The starting design is an antibody Fv set against a PqqD family peptide modification chaperone from a Candidatus Aenigmatarchaeota archaeon. Every structure and binding outcome here comes from computation, not experiment.

Target: MLENKKPLLAKNLKIIEYVGILYATFDGERIWEIDRGTYAVMRMCDGKKTVKEIAKEIAEKIDSTVEDVLPTLERILTDLEKHKFITFL

Starting design: VH: EVQLVESGGGLVQPGGSLRLSCAASGFTFSSSEMHWVRQAPGKGLEWVAGINIGDGNTYYADSVKGRFTISADTSKNTAYLQMNSLRAEDTAVYYCARAATVENLQLAYWGQGTLVTVSS VL: DIQMTQSPSSLSASVGDRVTITCRASQDVDIHLAWYQQKPGKAPKLLISWVIFPRSGVPSRFSGSGSGTDFTLTISSLQPEDFATYYCQQDYGLPLTFGQGTKVEIK

Co-folded model of the target and the binder:
């Protein structure tokens, strides 16, 4: 079900790099540390690719399968949506 | 199923030579990137050499440059590590490994290893 | 060359414990960070690719995170089969380099 949705990164989310660490924030007051893997996923959230298509791209780059990538990808996307960093179209 | 099987390890005197083989199956060998990683007894992992089979480029750790040569024979689906001028510090289990892709050199598949002992 | 430094070198833990292993790179390696598990007498096994993505058959209790130069492997509830040595590895540049390893032992 989630795998057919199209995640879109929030337009007003700012990503800041400070001393090699990535942070996400809307207003500069609340900030969230973002790991490099999560950031790579966020950059794939263009509102055009489905979750399954994103999983396929990742799987191809690391020589894995959609089946193996999808659970981690869906967990990340669910957490991102909870923080309003993405929406599903 | 991807399989990598090393052979050619053994006991050799300092200054001697050995050739290790890595027989590969279960993937397209000719477009792969193959690597050798060694582990001295009780120690960590040390990358030794790599070959991009598709373009023929080879890469070596400084500790082995000029002494070791990595190569591949696509007709036999086999990678090789020619080790010359061996030293006691080259004593290790030698693993061959296949990178995930030629752009992502995380080592997805490993052989069982072959022991090289360099001793007087 | 990119140096990879793991901490701790060894740890003792009980079944059920949460275990965290850290890996520091001498420069930014972006997403190019992997974790390996090695049991005595066996080849290393690729556990996590691209900081966070587990390989086939890796239990959900294993997770990775990190950015910049600091990366972590977490085992949320240690199991008897998890007693092993863990290595991080960068493939941002050649030579490929590994951390020195973290041995996880039964307390």
């Amino acid at each position: 079900m989630l795998e057919n949705k199209k995640p879109l990164l929030a337009k007003n989310l700012k990503i800041i790099e400070y001393v090699g660490i990535l942070y996400a924030t809307f207003d500069g007051e609340r900030i969230w540390e973002i790991d490099r893997g999560t950031y790579a996923v966020m950059r794939m959230c263009d509102g055009k690719k489905t979750v399954k298509e994103i999983a396929k791209e990742i799987a191809e780059k690391i020589d894995s399968t959609v089946e193996d990538v999808l659970p981690t990808l869906e967990r990340i996307l669910t957490d991102l949506e909870k923080h309003k960093f993405i929406t599903f179209l | 199923e991807v399989q990598l099987v090393e052979s050619g390890g053994g006991l050799v005197q300092p200054g001697g030579s050995l050739r290790l083989s890595c027989a590969a199956s279960g993937f397209t060998f000719s477009s792969s990137e193959m690597h050798w990683v060694r582990q001295a007894p009780g120690k960590g992992l040390e990358w030794v050499a790599g070959i991009n089979i598709g373009d023929g480029n080879t890469y070596y750790a400084d500790s082995v440059k000029g002494r070791f040569t990595i190569s591949a024979d696509t007709s036999k689906n086999t990678a090789y590590l020619q080790m010359n001028s061996l030293r006691a510090e080259d004593t290790a289990v030698y693993y061959c490994a296949r990178a995930a892709t030629v752009e992502n050199l995380q080592l997805a598949y490993w052989g069982q290893g072959t022991l090289v002992t360099v001793s007087s | 060359d990119i140096q990879m430094t793991q901490s701790p070198s060894s740890l003792s833990a009980s079944v059920g414990d949460r275990v965290t292993i850290t890996c520091r790179a001498s420069q930014d390696v972006d997403i190019h960070l992997a974790w390996y598990q090695q049991k005595p007498g066996k080849a290393p096994k690729l556990l996590i690719s691209w900081v966070i993505f587990p390989r086939s058959g890796v239990p959900s209790r294993f997770s990775g995170s990190g950015s910049g130069t600091d990366f972590t492997l977490t085992i949320s509830s240690l199991q008897p089969e998890d007693f092993a040595t863990y290595y991080c590895q960068q493939d941002y540049g050649l030579p490929l380099t590994f951390g020195q390893g973290t041995k996880v032992e039964i307390k």

Numbering runs sequentially along each chain. Antibody residues are marked heavy or light, and unmarked residues belong to the target.

CDR-L2 lies across the target's helices, with light Trp50, light Ile52 and light Phe53 covering a largely nonpolar patch that includes Ile58, Ile62, Val69 and Ile76. Beside it, the target's loop residue Asp63 meets heavy Arg98, heavy Tyr109 and light Arg55. From CDR-L1, light Asp28 and light Asp30 form salt bridges with Arg36. This design is the initial parent sequence, and a variant's replacements are carried forward only if it improves on its parent.

What happens with heavy Y109L, in CDR-H3?

Prediction: The replacement is predicted to be neutral. Tyrosine hydrogen-bonds to Asp63, whereas leucine has no hydroxyl and makes no lasting contact. That bond appears dispensable in this parent sequence.

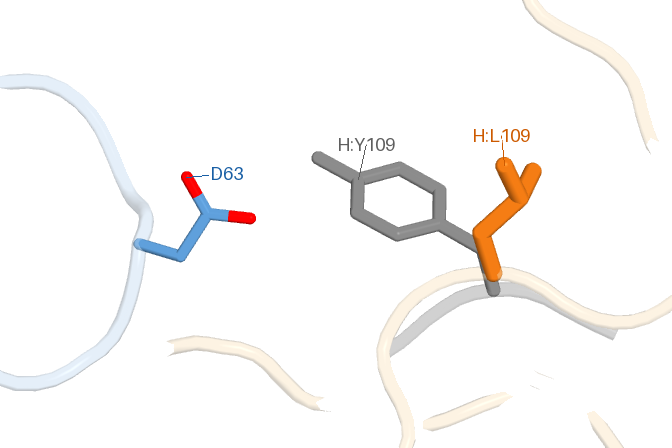
Heavy Y109L beside target Asp63, with the old side chain gray, the new one orange and the target blue. The close-ups each come from a single predicted structure, whose polar contacts are dashed; the text counts only contacts that most of the models share.

How do light I31W in CDR-L1 and light F53Y in CDR-L2 fare together?

Prediction: The variant outperforms in silico and becomes the parent sequence. Where isoleucine rested on Gly37, the broader tryptophan reaches Tyr39, Ala40 and Arg43. Light Tyr53 keeps the phenylalanine's partners, Ile58, Ile62, Val69 and Thr72. Elsewhere, heavy Thr101 engages Lys61, while light Pro54 leaves Thr72. The tryptophan's wider coverage may explain the gain, but the pairing leaves the credit open.

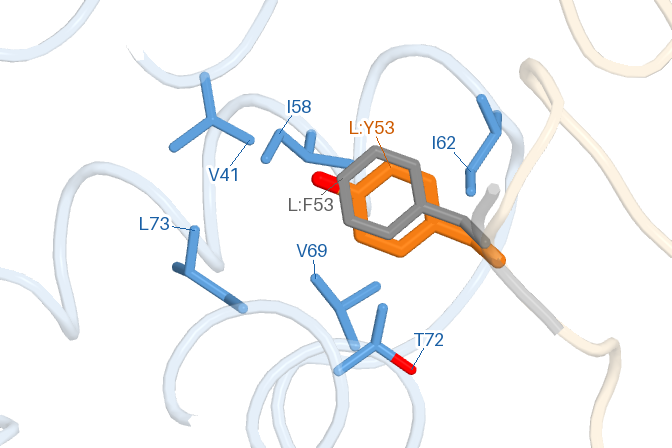
Light F53Y among target Val41, Ile58, Ile62, Val69, Thr72 and Leu73.

What does the framework replacement light S49M do?

Prediction: The variant is far less likely to bind, by the model. Serine sits against Ile62, and with methionine no reliable binding arrangement emerges. The longer side chain probably lacks room, however well its chemistry suits an isoleucine neighbour.

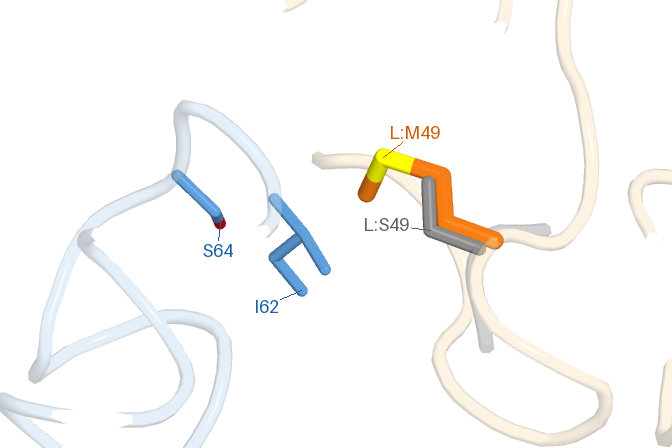
Light S49M near target Ile62 and Ser64.

What if CDR-L2 takes light R55Y and light S56G?

Prediction: The pair is predicted to be strongly deleterious. The arginine hydrogen-bonds to the backbone of Ile62 and Asp63, and the serine to Asp68. Without them the antibody's placement is uncertain, perhaps because tyrosine cannot copy arginine's bonding geometry and glycine offers no hydroxyl.

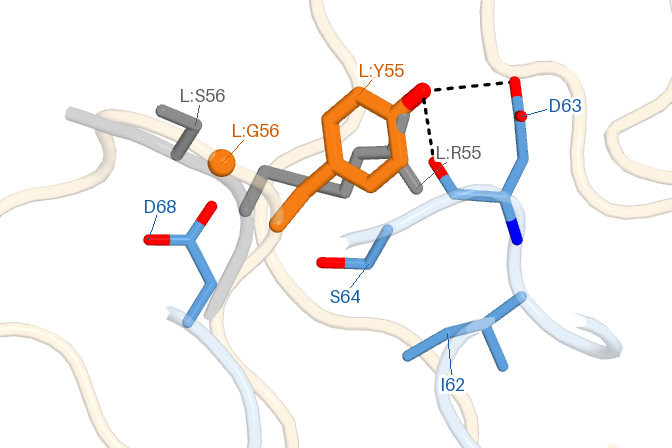
Light R55Y and light S56G with target Ile62, Asp63, Ser64 and Asp68.

What follows from combining heavy R98I with light S49N?

Prediction: This variant underperforms badly in silico, yielding no dependable complex. Isoleucine cannot keep the CDR-H3 arginine's salt bridge to Asp63, and asparagine adds bulk where serine meets Ile62. Crowding would fit the methionine result, though either replacement could be responsible.

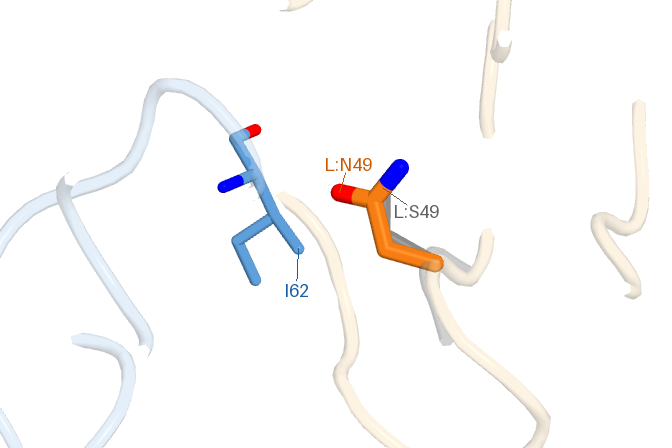
Light S49N beside target Ile62.

How does heavy Q106I, in CDR-H3, affect the design?

Prediction: The variant is more likely to bind, by the model, and is the new parent sequence. Glutamine has no stable partner, while isoleucine settles against Ile62, plausibly burying more nonpolar surface. Light Arg55 takes over the Asp63 salt bridge from heavy Arg98. The gain comes even though heavy Thr101 and heavy Asn104 lose their hydrogen bonds to the Lys61 backbone.

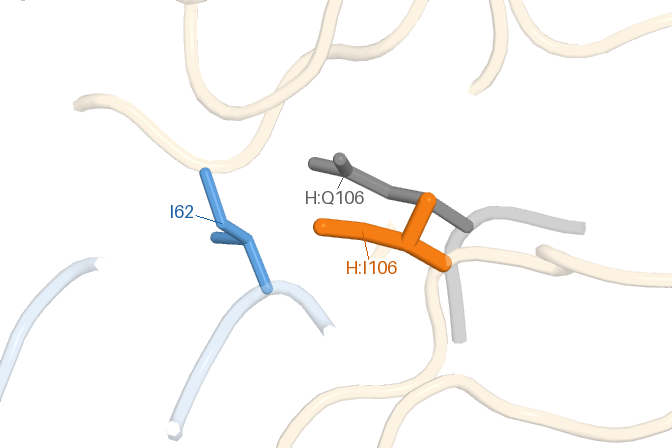
Heavy Q106I beside target Ile62.

What about heavy N104L together with light S56N?

Prediction: The combination is predicted to be highly deleterious. In the parent sequence, heavy Asn104 lies against Lys61 and light Ser56 hydrogen-bonds to Asp68. The variant cannot be positioned with confidence. Lost polarity near the lysine or altered reach toward the aspartate may be the cause.

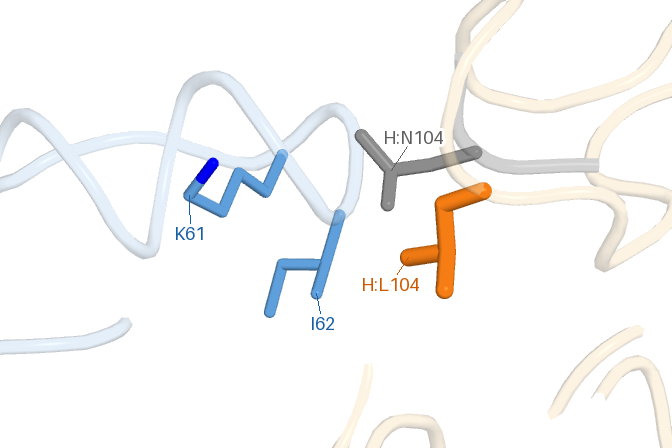
Heavy N104L near target Lys61 and Ile62.

What difference does light V51I make in CDR-L2?

Prediction: It underperforms by a wide margin in silico. Valine only grazes Asp35, Arg36 and Gly37, yet one extra carbon leaves the binding mode unresolved. Such faint contacts do not explain so large a loss.

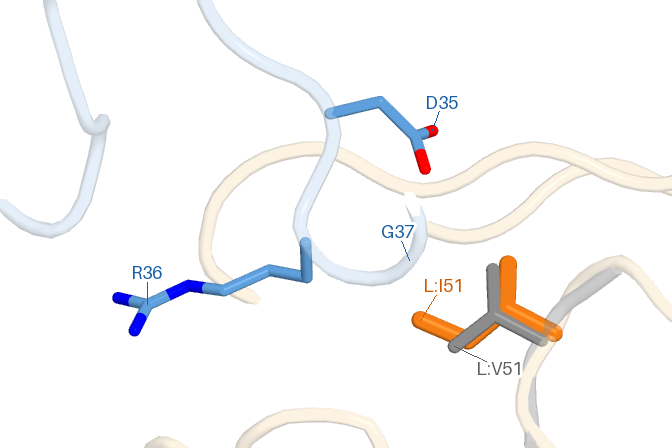
Light V51I near target Asp35, Arg36 and Gly37.

How does the same loop respond to light I52L with light Y53D?

Prediction: Binding is much less likely, by the model, and no trustworthy arrangement is found. The parent's isoleucine touches Gly37 and Thr72, and its tyrosine covers the patch around Ile58 and Val69. Putting a charge on that nonpolar surface is probably costly, although leucine's different branching may contribute.

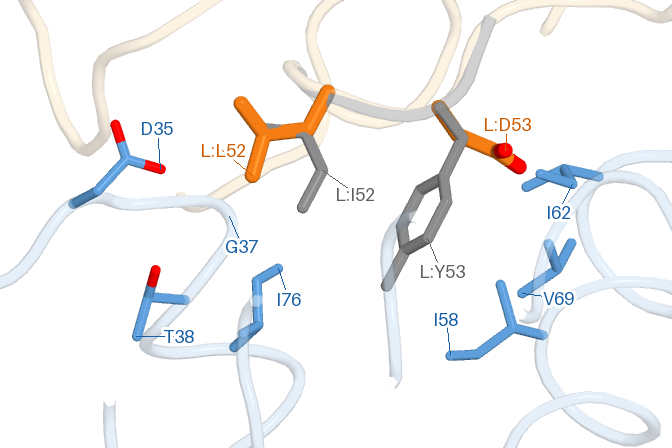
Light Y53D and light I52L, laid onto the earlier design's pose, with target Gly37, Ile58, Ile62, Val69 and Ile76.

What is the effect of light R55L alone?

Prediction: It is predicted to be strongly deleterious. Arginine bonds to the backbone of Ile62 and Asp63 and pairs with the latter's charge, while leucine holds no steady contact. Light Ser56 also lets go of Asp68. Heavy Arg98 regains its salt bridge and heavy Asn104 its hydrogen bond, but these apparently cannot compensate.

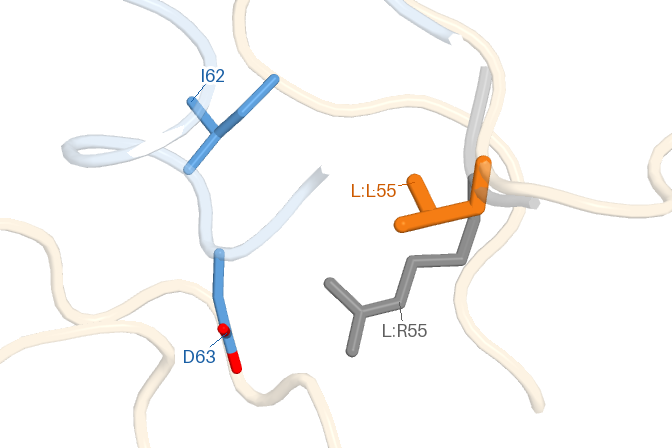
Light R55L with target Ile62 and Asp63.

Where do heavy A100G and heavy N104Q, both in CDR-H3, lead?

Prediction: The variant greatly underperforms in silico. Alanine rests on Ile62, whereas glycine merely brushes Asp63. Glutamine preserves the asparagine's contact with Lys61, but heavy Thr101 leaves that residue, and Asp63 loses its packing with heavy Tyr109 and its salt bridge with light Arg55. The pair may disturb how the loop is seated.

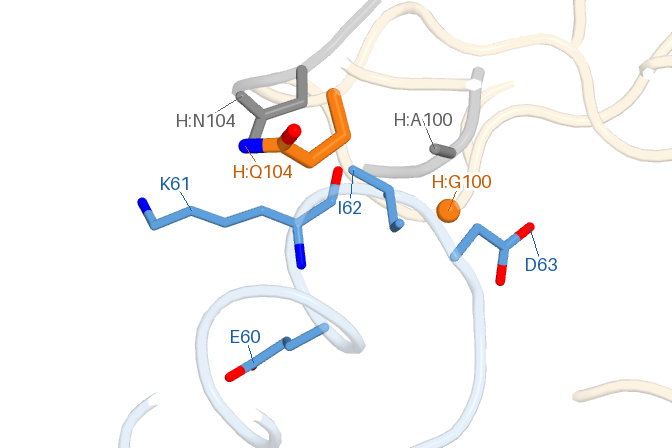
Heavy N104Q and heavy A100G with target Glu60, Lys61, Ile62 and Asp63.

And what does heavy A100L bring?

Prediction: By the model, this variant is far less likely to bind. Alanine's methyl group fits against Ile62, but with leucine the complex is poorly defined. The space probably cannot hold a larger side chain.

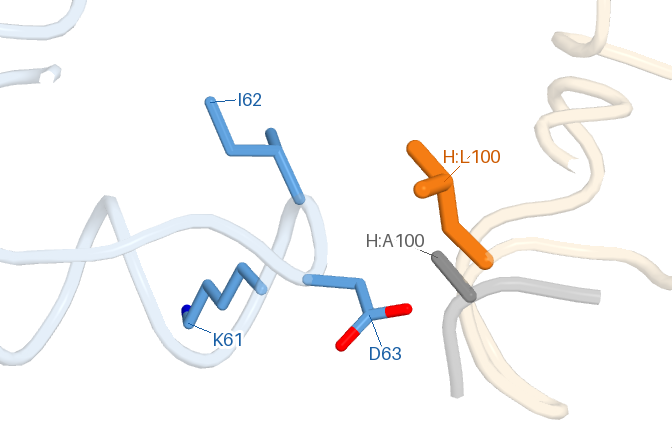
Heavy A100L near target Lys61, Ile62 and Asp63.

What happens when light S49M is paired with light R55N?

Prediction: The pair is predicted to be severely deleterious, with no convincing placement on the target. Methionine again replaces the serine next to Ile62, and asparagine lacks arginine's reach and charge toward Asp63. Since light S49M alone causes a large loss, the asparagine's share is unknown.

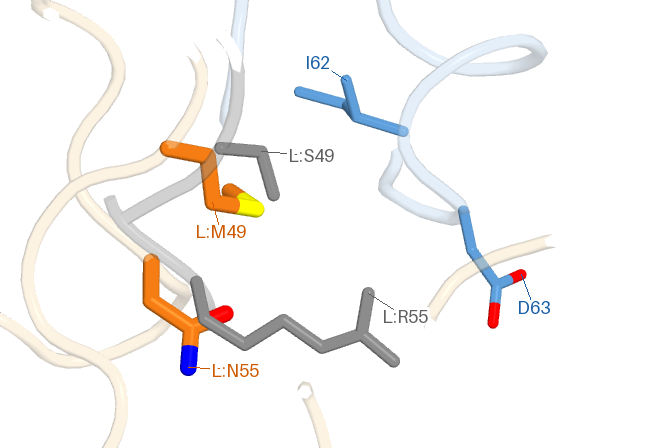
Light R55N and light S49M with target Ile62 and Asp63.

How does a variant with heavy A108R and light S56P compare?

Prediction: It underperforms sharply in silico. Despite its positive charge, the CDR-H3 arginine only skims Asp63, as alanine does. Proline touches Asp68 but cannot donate serine's hydrogen bond. Asp63 also loses its packing with heavy Tyr109 and its salt bridge with light Arg55, so a weakened polar network is a plausible cause.

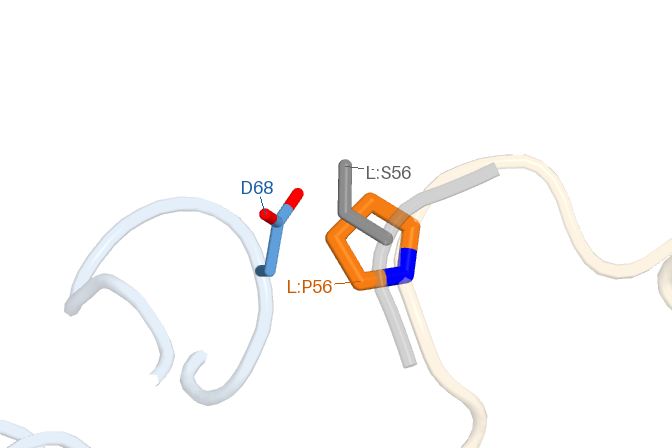
Light S56P beside target Asp68.

What comes of light Y53F, which restores the starting residue?

Prediction: The replacement is predicted to be strongly beneficial and enters the parent sequence. Phenylalanine keeps Ile58, Ile62, Val69 and Thr72 and adds Val41. Light Val51 now rests on Gly37 and heavy Ala108 on Asp63, though light Arg55 loses its bond to the Ile62 backbone. This nonpolar site seems to prefer a ring without a hydroxyl, which suggests that the earlier paired gain came despite the tyrosine.

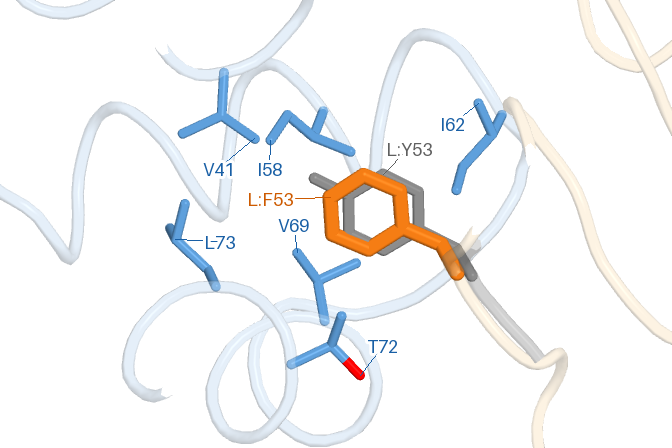
Light Y53F among target Val41, Ile58, Ile62, Val69, Thr72 and Leu73.

What does exchanging isomers through heavy I106L do?

Prediction: It makes binding much less likely, by the model. Leucine still contacts Ile62, and light Arg55 recovers its backbone bond there, but heavy Tyr109 detaches from Asp63. Because heavy Y109L was neutral in an earlier parent, that loss may signal a shifted loop more than it explains the outcome.

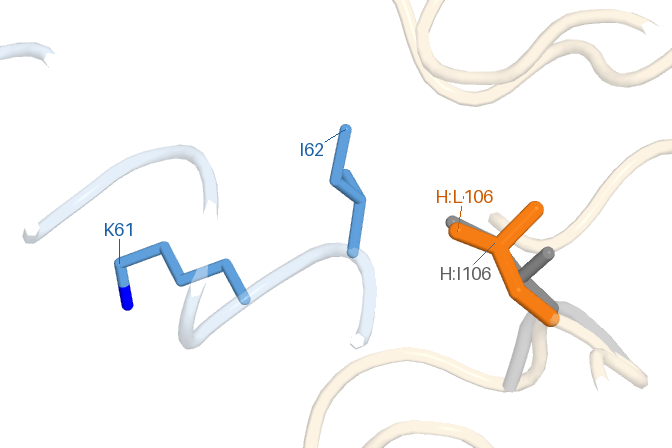
Heavy I106L near target Lys61 and Ile62.

How does heavy A108L play out?

Prediction: The variant underperforms heavily in silico. Leucine touches Asp63 as alanine does, but that aspartate loses its contacts with heavy Tyr109 and its salt bridge with light Arg55. As may also happen with arginine here, the extra bulk seems to displace the aspartate's other partners.

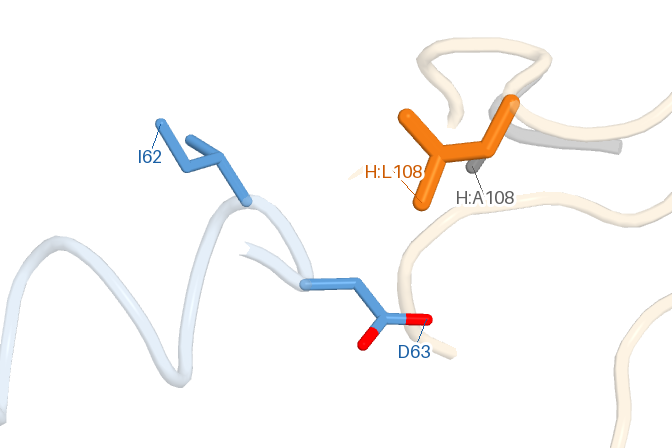
Heavy A108L near target Ile62 and Asp63.

What results from heavy R98K?

Prediction: It is predicted to be neutral, so the parent sequence stands. The arginine now has only a glancing contact with Asp63, and lysine has no persistent one. With light Arg55 supplying the salt bridge, there is probably little to lose.

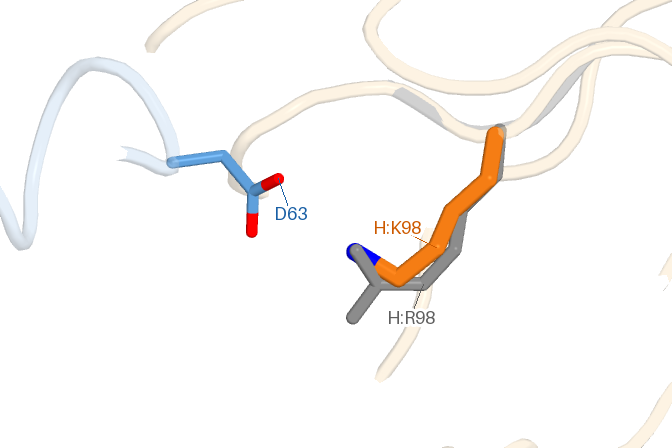
Heavy R98K beside target Asp63.

The best design overall differs from the start by light I31W and heavy Q106I, with light Phe53 restored. By the model, it is far more likely to bind than the starting design, and its interface is predicted with confidence.

Final design: VH: EVQLVESGGGLVQPGGSLRLSCAASGFTFSSSEMHWVRQAPGKGLEWVAGINIGDGNTYYADSVKGRFTISADTSKNTAYLQMNSLRAEDTAVYYCARAATVENLILAYWGQGTLVTVSS VL: DIQMTQSPSSLSASVGDRVTITCRASQDVDWHLAWYQQKPGKAPKLLISWVIFPRSGVPSRFSGSGSGTDFTLTISSLQPEDFATYYCQQDYGLPLTFGQGTKVEIK

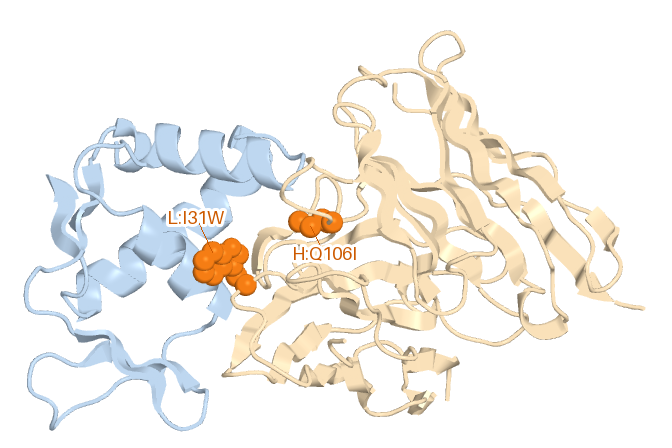
The final complex, with the target pale blue, the antibody pale orange, and light I31W and heavy Q106I as orange spheres.

For this target, the predictions favor closely fitted nonpolar side chains around Ile62 and its neighbouring helices: phenylalanine at light 53 and isoleucine at heavy 106, alongside light Trp50, which is never varied. The favored design also spreads light Trp31 over Tyr39, Ala40 and Arg43 and keeps acidic CDR-L1 residues near Arg36. At the polar edge, the predictions favor light Arg55 facing Asp63 and, on evidence from paired replacements only, light Ser56 facing Asp68. Heavy 98 tolerates lysine, and heavy 109 tolerates leucine in the starting design.

The predictions disfavor added bulk at light 49, light 51, heavy 100 and heavy 108, a hydroxyl or probably a charge at light 53, and the loss of arginine at light 55. They also favor matching shape as well as chemistry, since even leucine is a poor computed substitute for isoleucine at heavy 106.